The target is a TetR/AcrR family transcriptional regulator from Pseudomonas.

Target sequence: MRKQPKQHRANLMIALLLEATALEIADRGLDRLTTNHVAQRAGVSIGSLYQYFANKEMLVDALLMQKAERLMGVVHERLHPLLGGDIATVTRAVLLGIFEQVAGDPTQRELLRHWQRLNAAPVFQTLERQMTELCRQYLMRHVDEYRIENLPALLFVLINAVQYTTARYLGEERSLLGRDEVIEALVRMVEALCQPTAQQAAKRGG

Starting minibinder sequence: SLKDLTEEEKKQIAEAEAIIEKLYAEAKKLLNQLLANPDKKGTPEYKRKKKKIFELDEIRKAIEAFIARIKN

Here is the predicted structure of the unmutated complex.
Amino acid sequence: MRKQPKQHRANLMIALLLEATALEIADRGLDRLTTNHVAQRAGVSIGSLYQYFANKEMLVDALLMQKAERLMGVVHERLHPLLGGDIATVTRAVLLGIFEQVAGDPTQRELLRHWQRLNAAPVFQTLERQMTELCRQYLMRHVDEYRIENLPALLFVLINAVQYTTARYLGEERSLLGRDEVIEALVRMVEALCQPTAQQAAKRGG
Amino acid sequence: SLKDLTEEEKKQIAEAEAIIEKLYAEAKKLLNQLLANPDKKGTPEYKRKKKKIFELDEIRKAIEAFIARIKN
Repeated sequence: MRKQPKQHRANLMIALLLEATALEIADRGLDRLTTNHVAQRAGVSIGSLYQYFANKEMLVDALLMQKAERLMGVVHERLHPLLGGDIATVTRAVLLGIFEQVAGDPTQRELLRHWQRLNAAPVFQTLERQMTELCRQYLMRHVDEYRIENLPALLFVLINAVQYTTARYLGEERSLLGRDEVIEALVRMVEALCQPTAQQAAKRGG
Repeated sequence: SLKDLTEEEKKQIAEAEAIIEKLYAEAKKLLNQLLANPDKKGTPEYKRKKKKIFELDEIRKAIEAFIARIKN
């Protein structure tokens, strides 16, 4: 970042610039984004913009991270009331929240269409880290209910598979698969890999 | 975001972050052991490890709150 933000005022300026960037992307697409257009929409001088962001790539990088933070907020909102539920119920609710959040955000959809051209790796790494922690918190509370031979390997595979599948599906302009078909297939994959203990399976079969 | 942190505050945050990493590593190790060995459920060692995971999580949360107060 070219200038260390003062706590309150800088946070407001960054929020204003990122909102303007998001609106420009929604209205004109990523290919037509310019710092001049962002500054004009935000109602600030181009000089003020450059105090916070050296170029449009830095604006887009910051916006990607902001969108990831908002997405994790949705995940927490969907997970919190369901922490006592089984893994299929929780997984389904979280995935539905993710799909609905991105589908309702034309800026996010435009970014996903072009993600291979963007500096998206840090965002995916951040999401992976946060999802890994949430999965650990869930499994910690349900440790008696599941058998998992190698938790680190399982989480690495599951989270990356879910993250990539979701990003690809939501970034596609044309898909022959419905949203609910993809969600249910992912839920079945998670269930298959997080096998209930014999005691827990007897309760479910009951 | 960073405010203008003193060198002492930067040192305190770095030390706290190192402790958090150790707490995560130990909690992860214990959880992996428990999930891989559900047939040991009920044994004193299993119960001790399970309790330890929750204790480590509470300590980590307290340290994270400490860091947040320094940055505020």

All structures and binding outcomes here are computed predictions, not laboratory measurements.

## Design 1: Asn72Ser

Problem: Is the Asn72Ser variant predicted to bind the target worse than the starting design?

Solution: No, about equally. The binder's last residue has no lasting target contact as asparagine and only grazes target Arg2 as serine. The starting design stays.

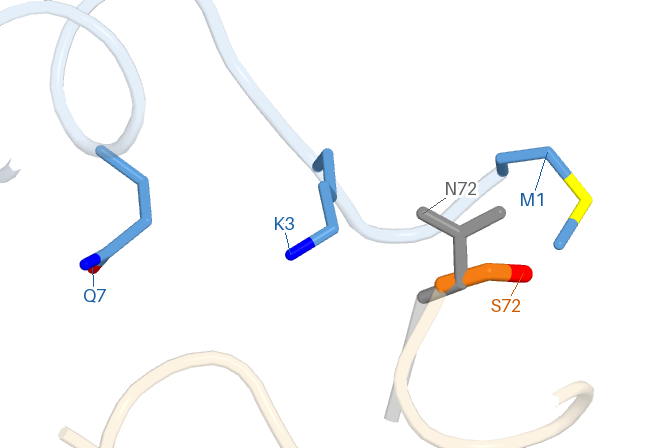
Asn72Ser with target Met1, Lys3 and Gln7, showing the old side chain in gray, the new in orange and target residues in blue. These views use one predicted model apiece and draw its polar contacts as dashes; some don't hold up in repeat predictions, and the text doesn't count them.

## Design 2: Phe54Tyr

Problem: Is predicted binding worse or better with Phe54Tyr?

Solution: Far worse. Phe54, on the binder's second helix, rests against target Met140. With tyrosine, the complex cannot be modelled reliably, perhaps because the added hydroxyl suits this greasy contact poorly. Phe54 stays.

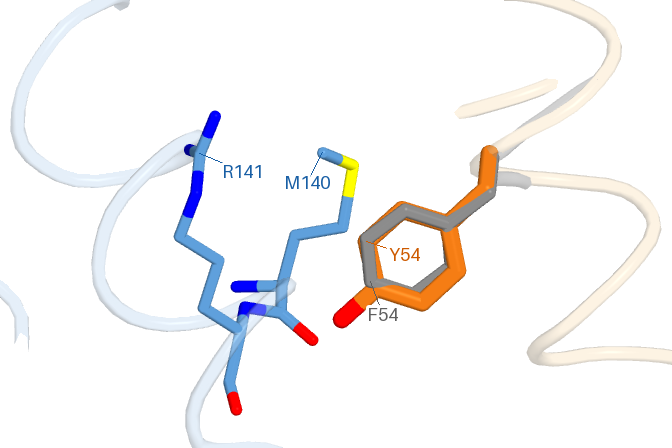
Phe54Tyr overlaid on the earlier pose, with target Met140 and Arg141.

## Design 3: Leu34Trp

Problem: Does Leu34Trp leave predicted binding better or worse than the best design so far?

Solution: Far worse. Leu34, on the binder's first helix, meets target Val143. The variant has no convincing placement on the target, possibly because tryptophan's double ring needs too much room. Leu34 stays.

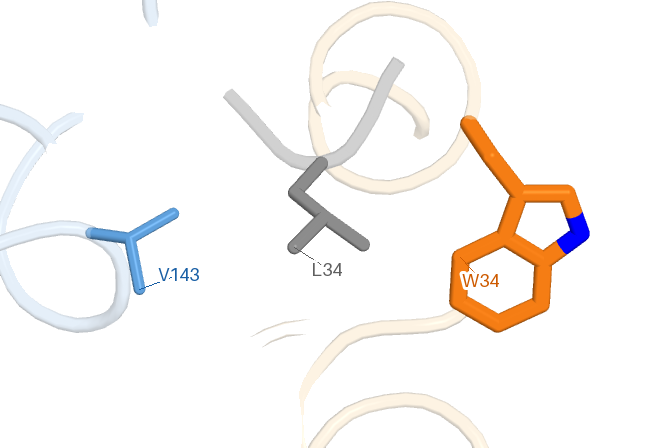
Leu34Trp overlaid on the earlier pose, with target Val143.

## Design 4: Ala36Gly

Problem: Should Ala36Gly be avoided?

Solution: Not necessarily; it is predicted to be neutral. Ala36, at the end of the binder's first helix, hydrogen-bonds to target Arg147 and Ile148 through its backbone, and glycine does too. Its contact with target Glu149 goes, as does binder Lys28's with target Arg136, at no apparent cost. Ala36 stays.

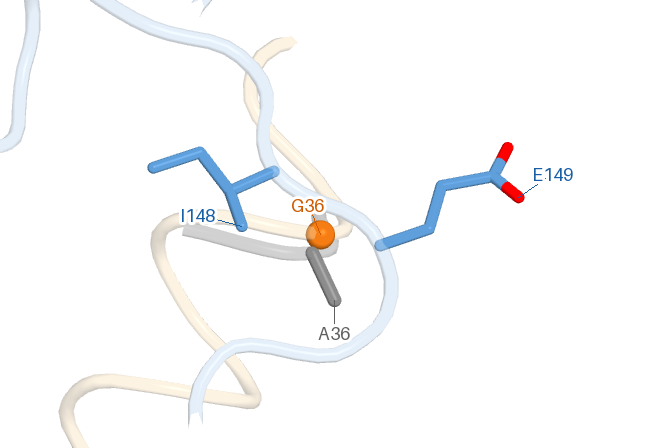
Ala36Gly with target Ile148 and Glu149.

## Design 5: Tyr24Gly + Leu31Pro + Tyr46Leu + Ile53Val

Problem: Is this variant expected to bind the target worse?

Solution: Yes, far worse, and it is dropped. Originally, Tyr24 touches target Glu133 and Arg136, Leu31 sits in a largely hydrophobic patch, Tyr46 hydrogen-bonds to target Asp144, and Ile53 meets target Met140. The variant yields no dependable complex. A helix-breaking proline is a likely culprit, but any of the four could contribute.

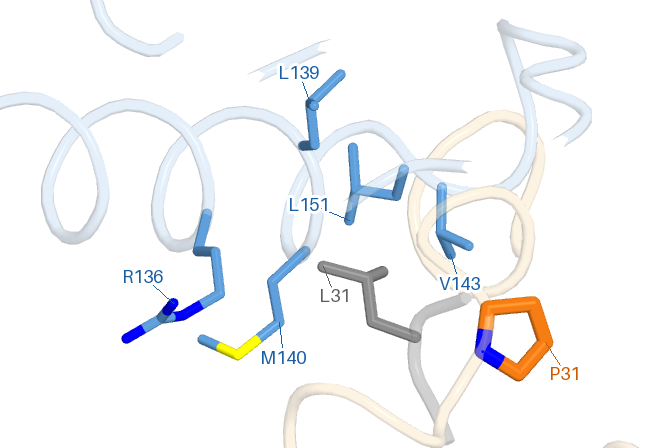
Leu31Pro overlaid on the earlier pose, with target Arg136, Leu139, Met140, Val143 and Leu151.

## Design 6: Ala36Val

Problem: Is modelled binding worse or better with Ala36Val?

Solution: Neither; it is about unchanged. Valine still touches target Glu149 and keeps the bond to target Arg147. Losing the backbone bond to target Ile148, and binder Leu35's contact with target Tyr146, seems tolerable. Ala36 stays.

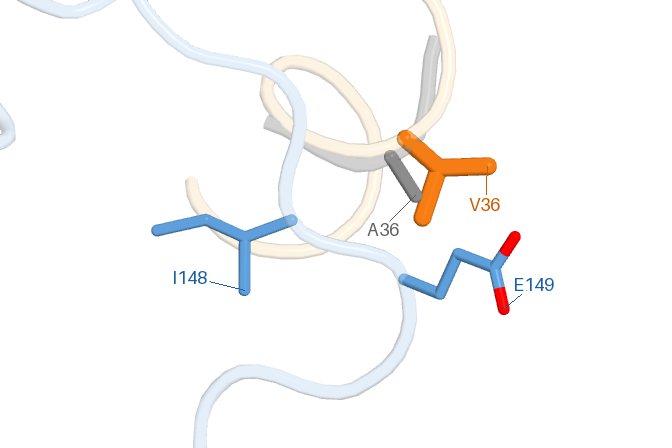
Ala36Val with target Ile148 and Glu149.

## Design 7: Lys28Met

Problem: Does Lys28Met leave predicted binding better or worse than the best design so far?

Solution: Far better. Lys28, on the binder's first helix, touches only target Arg136. Methionine keeps that contact and reaches target Leu151 and Leu155. It probably helps by covering hydrophobic surface while removing a positive charge beside the arginine. Met28 is carried forward.

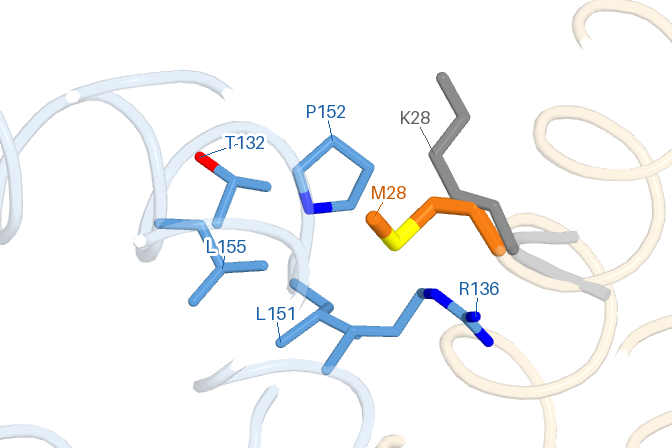
Lys28Met with target Thr132, Arg136, Leu151, Pro152 and Leu155.

## Design 8: Leu2Val + Asn32Arg + Pro38Ile + Phe54Tyr

Problem: Should this combination be avoided?

Solution: Yes, predicted binding drops. In the binder, Arg32 loses asparagine's hydrogen bond to the target's Leu151 backbone, and loop residue Ile38 trades target Thr197 for Asp144. Binder Tyr54 still meets target Met140, while Val2 has no stable partner. The lost bond may matter, though tyrosine is already suspect. None is kept.

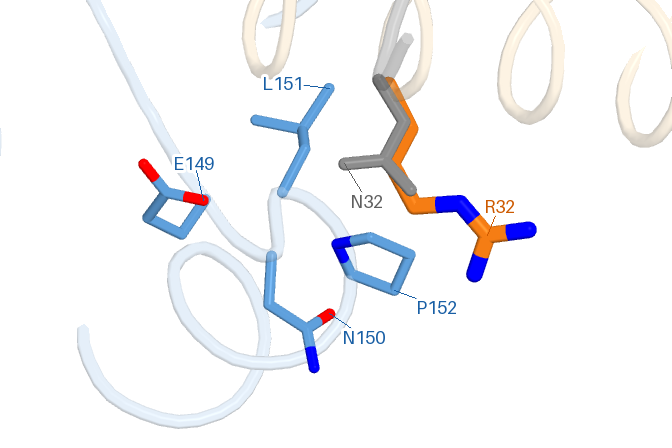
Asn32Arg with target Glu149, Asn150, Leu151 and Pro152.

## Design 9: Tyr24Asp

Problem: Is the Tyr24Asp variant predicted to bind the target worse?

Solution: No, better. Tyrosine on the binder's first helix simply leans against target Arg136, whereas aspartate adds a salt bridge to it. That charge pairing plausibly explains the gain, although binder Asp57 gives up its own bridge to the same arginine. Asp24 is carried forward.

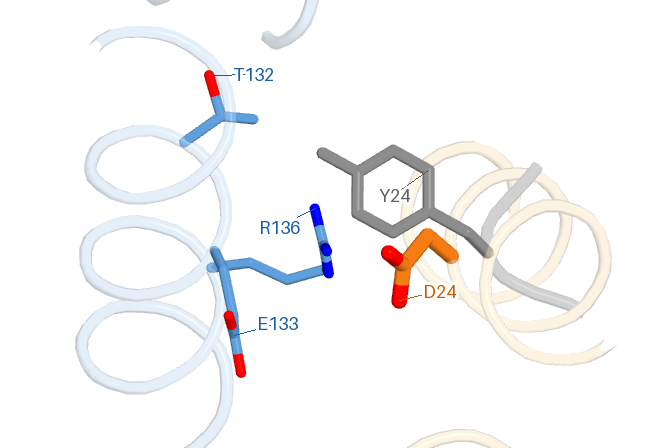
Tyr24Asp with target Thr132, Glu133 and Arg136.

## Design 10: Leu2Asn + Asp24Asn + Asn32His + Ala36Ser

Problem: Is predicted binding worse or better with these mutations?

Solution: Neither; it is about the same. Binder Asn24 lacks the bridge to target Arg136 but hydrogen-bonds to target Glu133, and binder Asp57 regains its bridge, perhaps compensating. His32 and Ser36 preserve the binder's bonds to the target backbone, while position 2 lets go of target Asn11. None is kept.

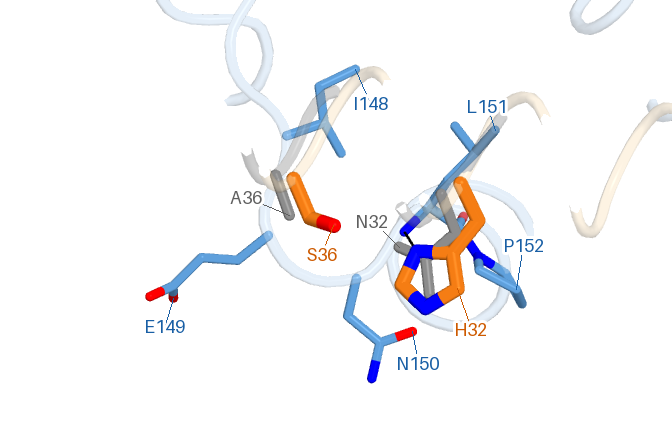
Asn32His + Ala36Ser with target residues Ile148 through Pro152.

## Design 11: Asn32Leu + Asp39Glu + Lys41Arg + Phe54Tyr

Problem: Does this set leave modelled binding better or worse than the best design so far?

Solution: Far worse, so it is dropped. Binder Leu32's side chain cannot hydrogen-bond to target Leu151. Elsewhere in the binder, Glu39 gains a salt bridge to target Arg147, and Arg41 and Tyr54 bond to the target backbone at Asp144 and Met140, respectively. Extra polar contacts evidently guarantee nothing. Positions 32 and 54 again change together, so blame remains uncertain.

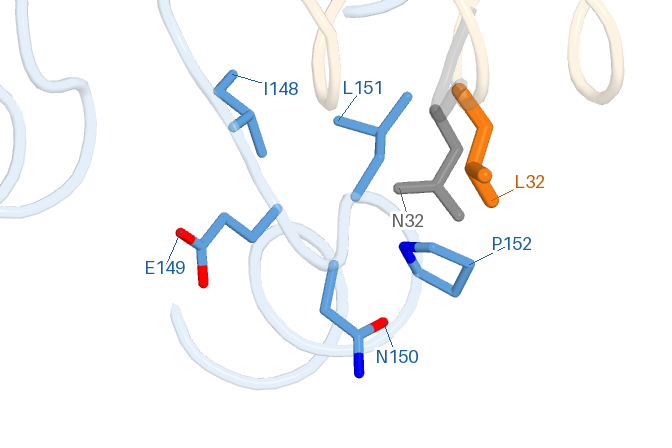
Asn32Leu with target residues Ile148 through Pro152.

## Design 12: Leu31His

Problem: Should Leu31His be avoided?

Solution: Yes, predicted binding falls sharply. Binder Leu31 nestles among target Arg136, Leu139, Met140, Val143 and Leu151. With histidine, no trustworthy bound arrangement emerges, likely because a polar ring fits this oily patch badly. Leu31 stays.

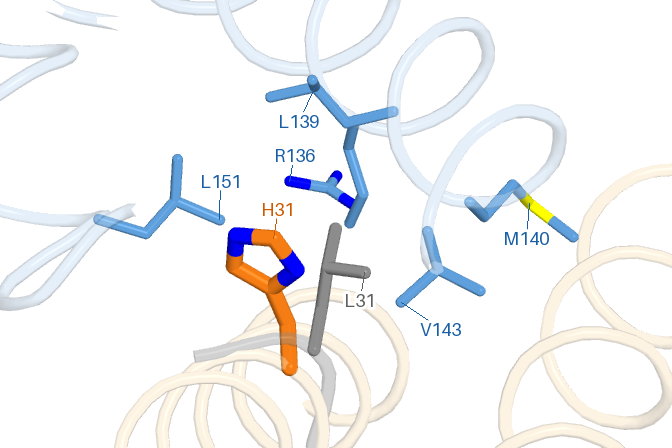
Leu31His overlaid on the earlier pose, with target Arg136, Leu139, Met140, Val143 and Leu151.

## Design 13: Ala27Ile

Problem: Is the Ala27Ile variant expected to bind the target worse?

Solution: No, about equally. Alanine on the binder's first helix only brushes target Arg136. The larger isoleucine makes fuller contact, but that alone appears insufficient. Ala27 stays.

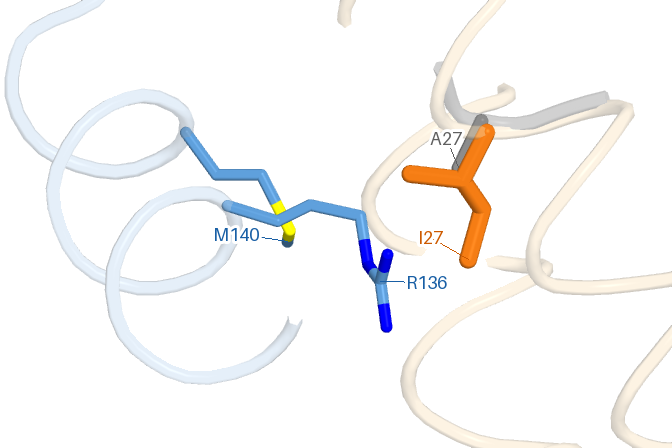
Ala27Ile with target Arg136 and Met140.

## Design 14: Leu2Met + Leu31Ile + Tyr46Lys + Phe54Met

Problem: Is computed binding worse or better with this combination?

Solution: Worse. Binder Ile31 loses target Leu139, Val143 and Leu151, perhaps because it branches closer to the backbone than leucine. Binder Lys46 replaces a hydrogen bond to target Asp144 with a salt bridge, Met54 retains target Met140, and Met2 only skims target Asn11. Position 31 is the likeliest cause, though not isolated. None is kept.

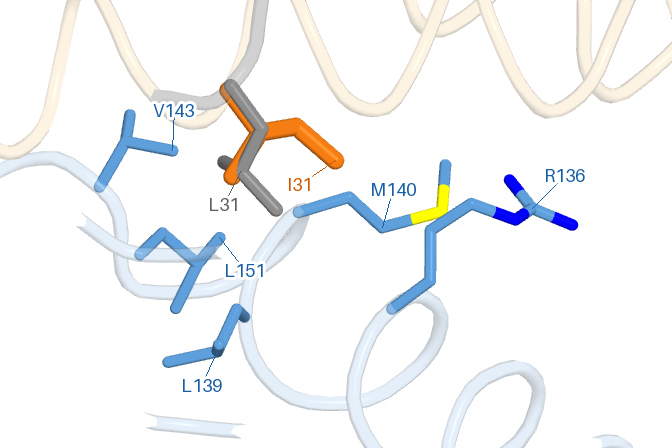
Leu31Ile with target Arg136, Leu139, Met140, Val143 and Leu151.

## Design 15: Asp39Val

Problem: Does Asp39Val leave predicted binding better or worse than the best design so far?

Solution: Worse. Neither residue in this binder loop touches the target consistently, so contacts do not explain the result. Asp39 stays.

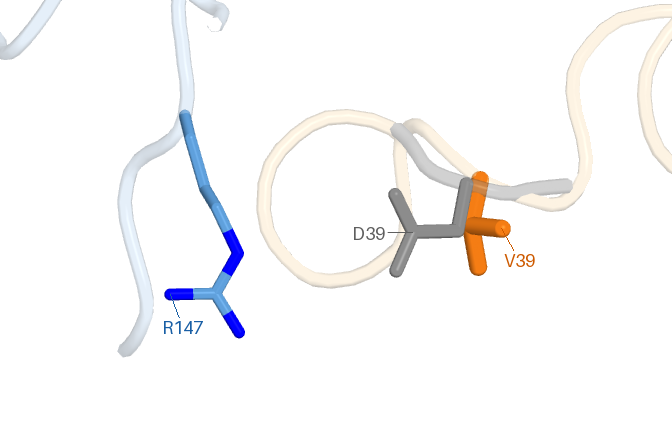
Asp39Val with target Arg147.

## Design 16: Lys11Arg + Ala27Ile + Lys41Gln + Ile53Met

Problem: Should this combination be avoided?

Solution: No, it boosts predicted binding, and all four are kept. Binder Ile27 now reaches both target Arg136 and Met140, and Met53 maintains the contact with target Met140. In the binder loop, Gln41 exchanges a hydrogen bond to target Gln199 for one to the target's Asp144 backbone. Binder position 11 still makes no lasting contact. Ala27Ile alone is neutral, so the gain presumably needs at least one of its companions.

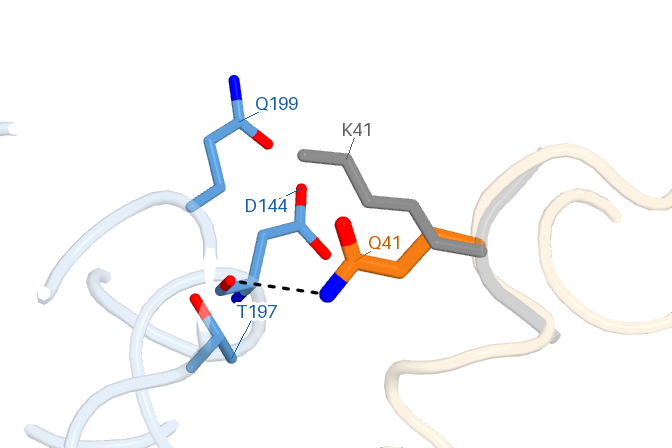
Lys41Gln with target Asp144, Thr197 and Gln199.

## What this target wants

Design 16 is the best overall, predicted to bind far better than the start. It carries Lys11Arg + Tyr24Asp + Ala27Ile + Lys28Met + Lys41Gln + Ile53Met.

Final sequence: SLKDLTEEEKRQIAEAEAIIEKLDAEIMKLLNQLLANPDKQGTPEYKRKKKKMFELDEIRKAIEAFIARIKN

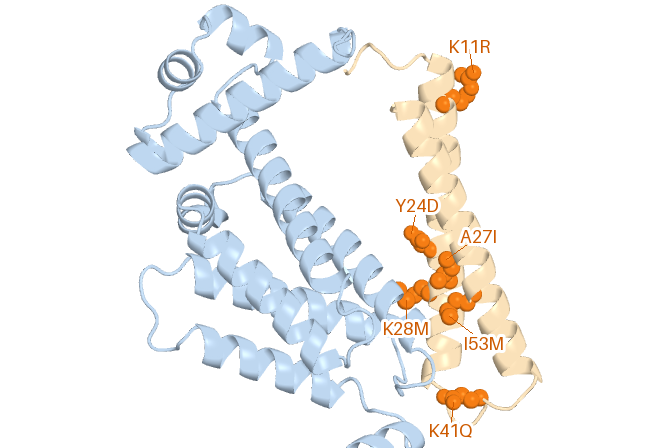
The final complex, with the target pale blue, the binder pale orange and side chains that differ from the start as orange spheres.

The predictions favor a hydrophobic center. Binder Leu31, Leu34 and Leu35 cover the patch around target Val143, and Met28 extends that cover to target Leu155. Binder Ile27, Met53 and Phe54 gather around target Met140.

Around this center, they favor matched polar groups: aspartate at binder position 24 facing target Arg136, and a hydrogen-bond donor such as asparagine at 32 for the target's Leu151 backbone. The best design also pairs its Gln41, Tyr46 and Lys50 with target Asp144, Asp39 with target Arg147, and Arg60 with target Glu133. Binder position 36 bonds through its backbone and tolerates several small side chains.

In the binder, the predictions argue against lysine at 28, histidine at 31, tryptophan at 34, valine at 39 and tyrosine at 54. Proline or isoleucine at 31 and arginine or leucine at 32 also look risky, though that evidence comes only from combined mutations.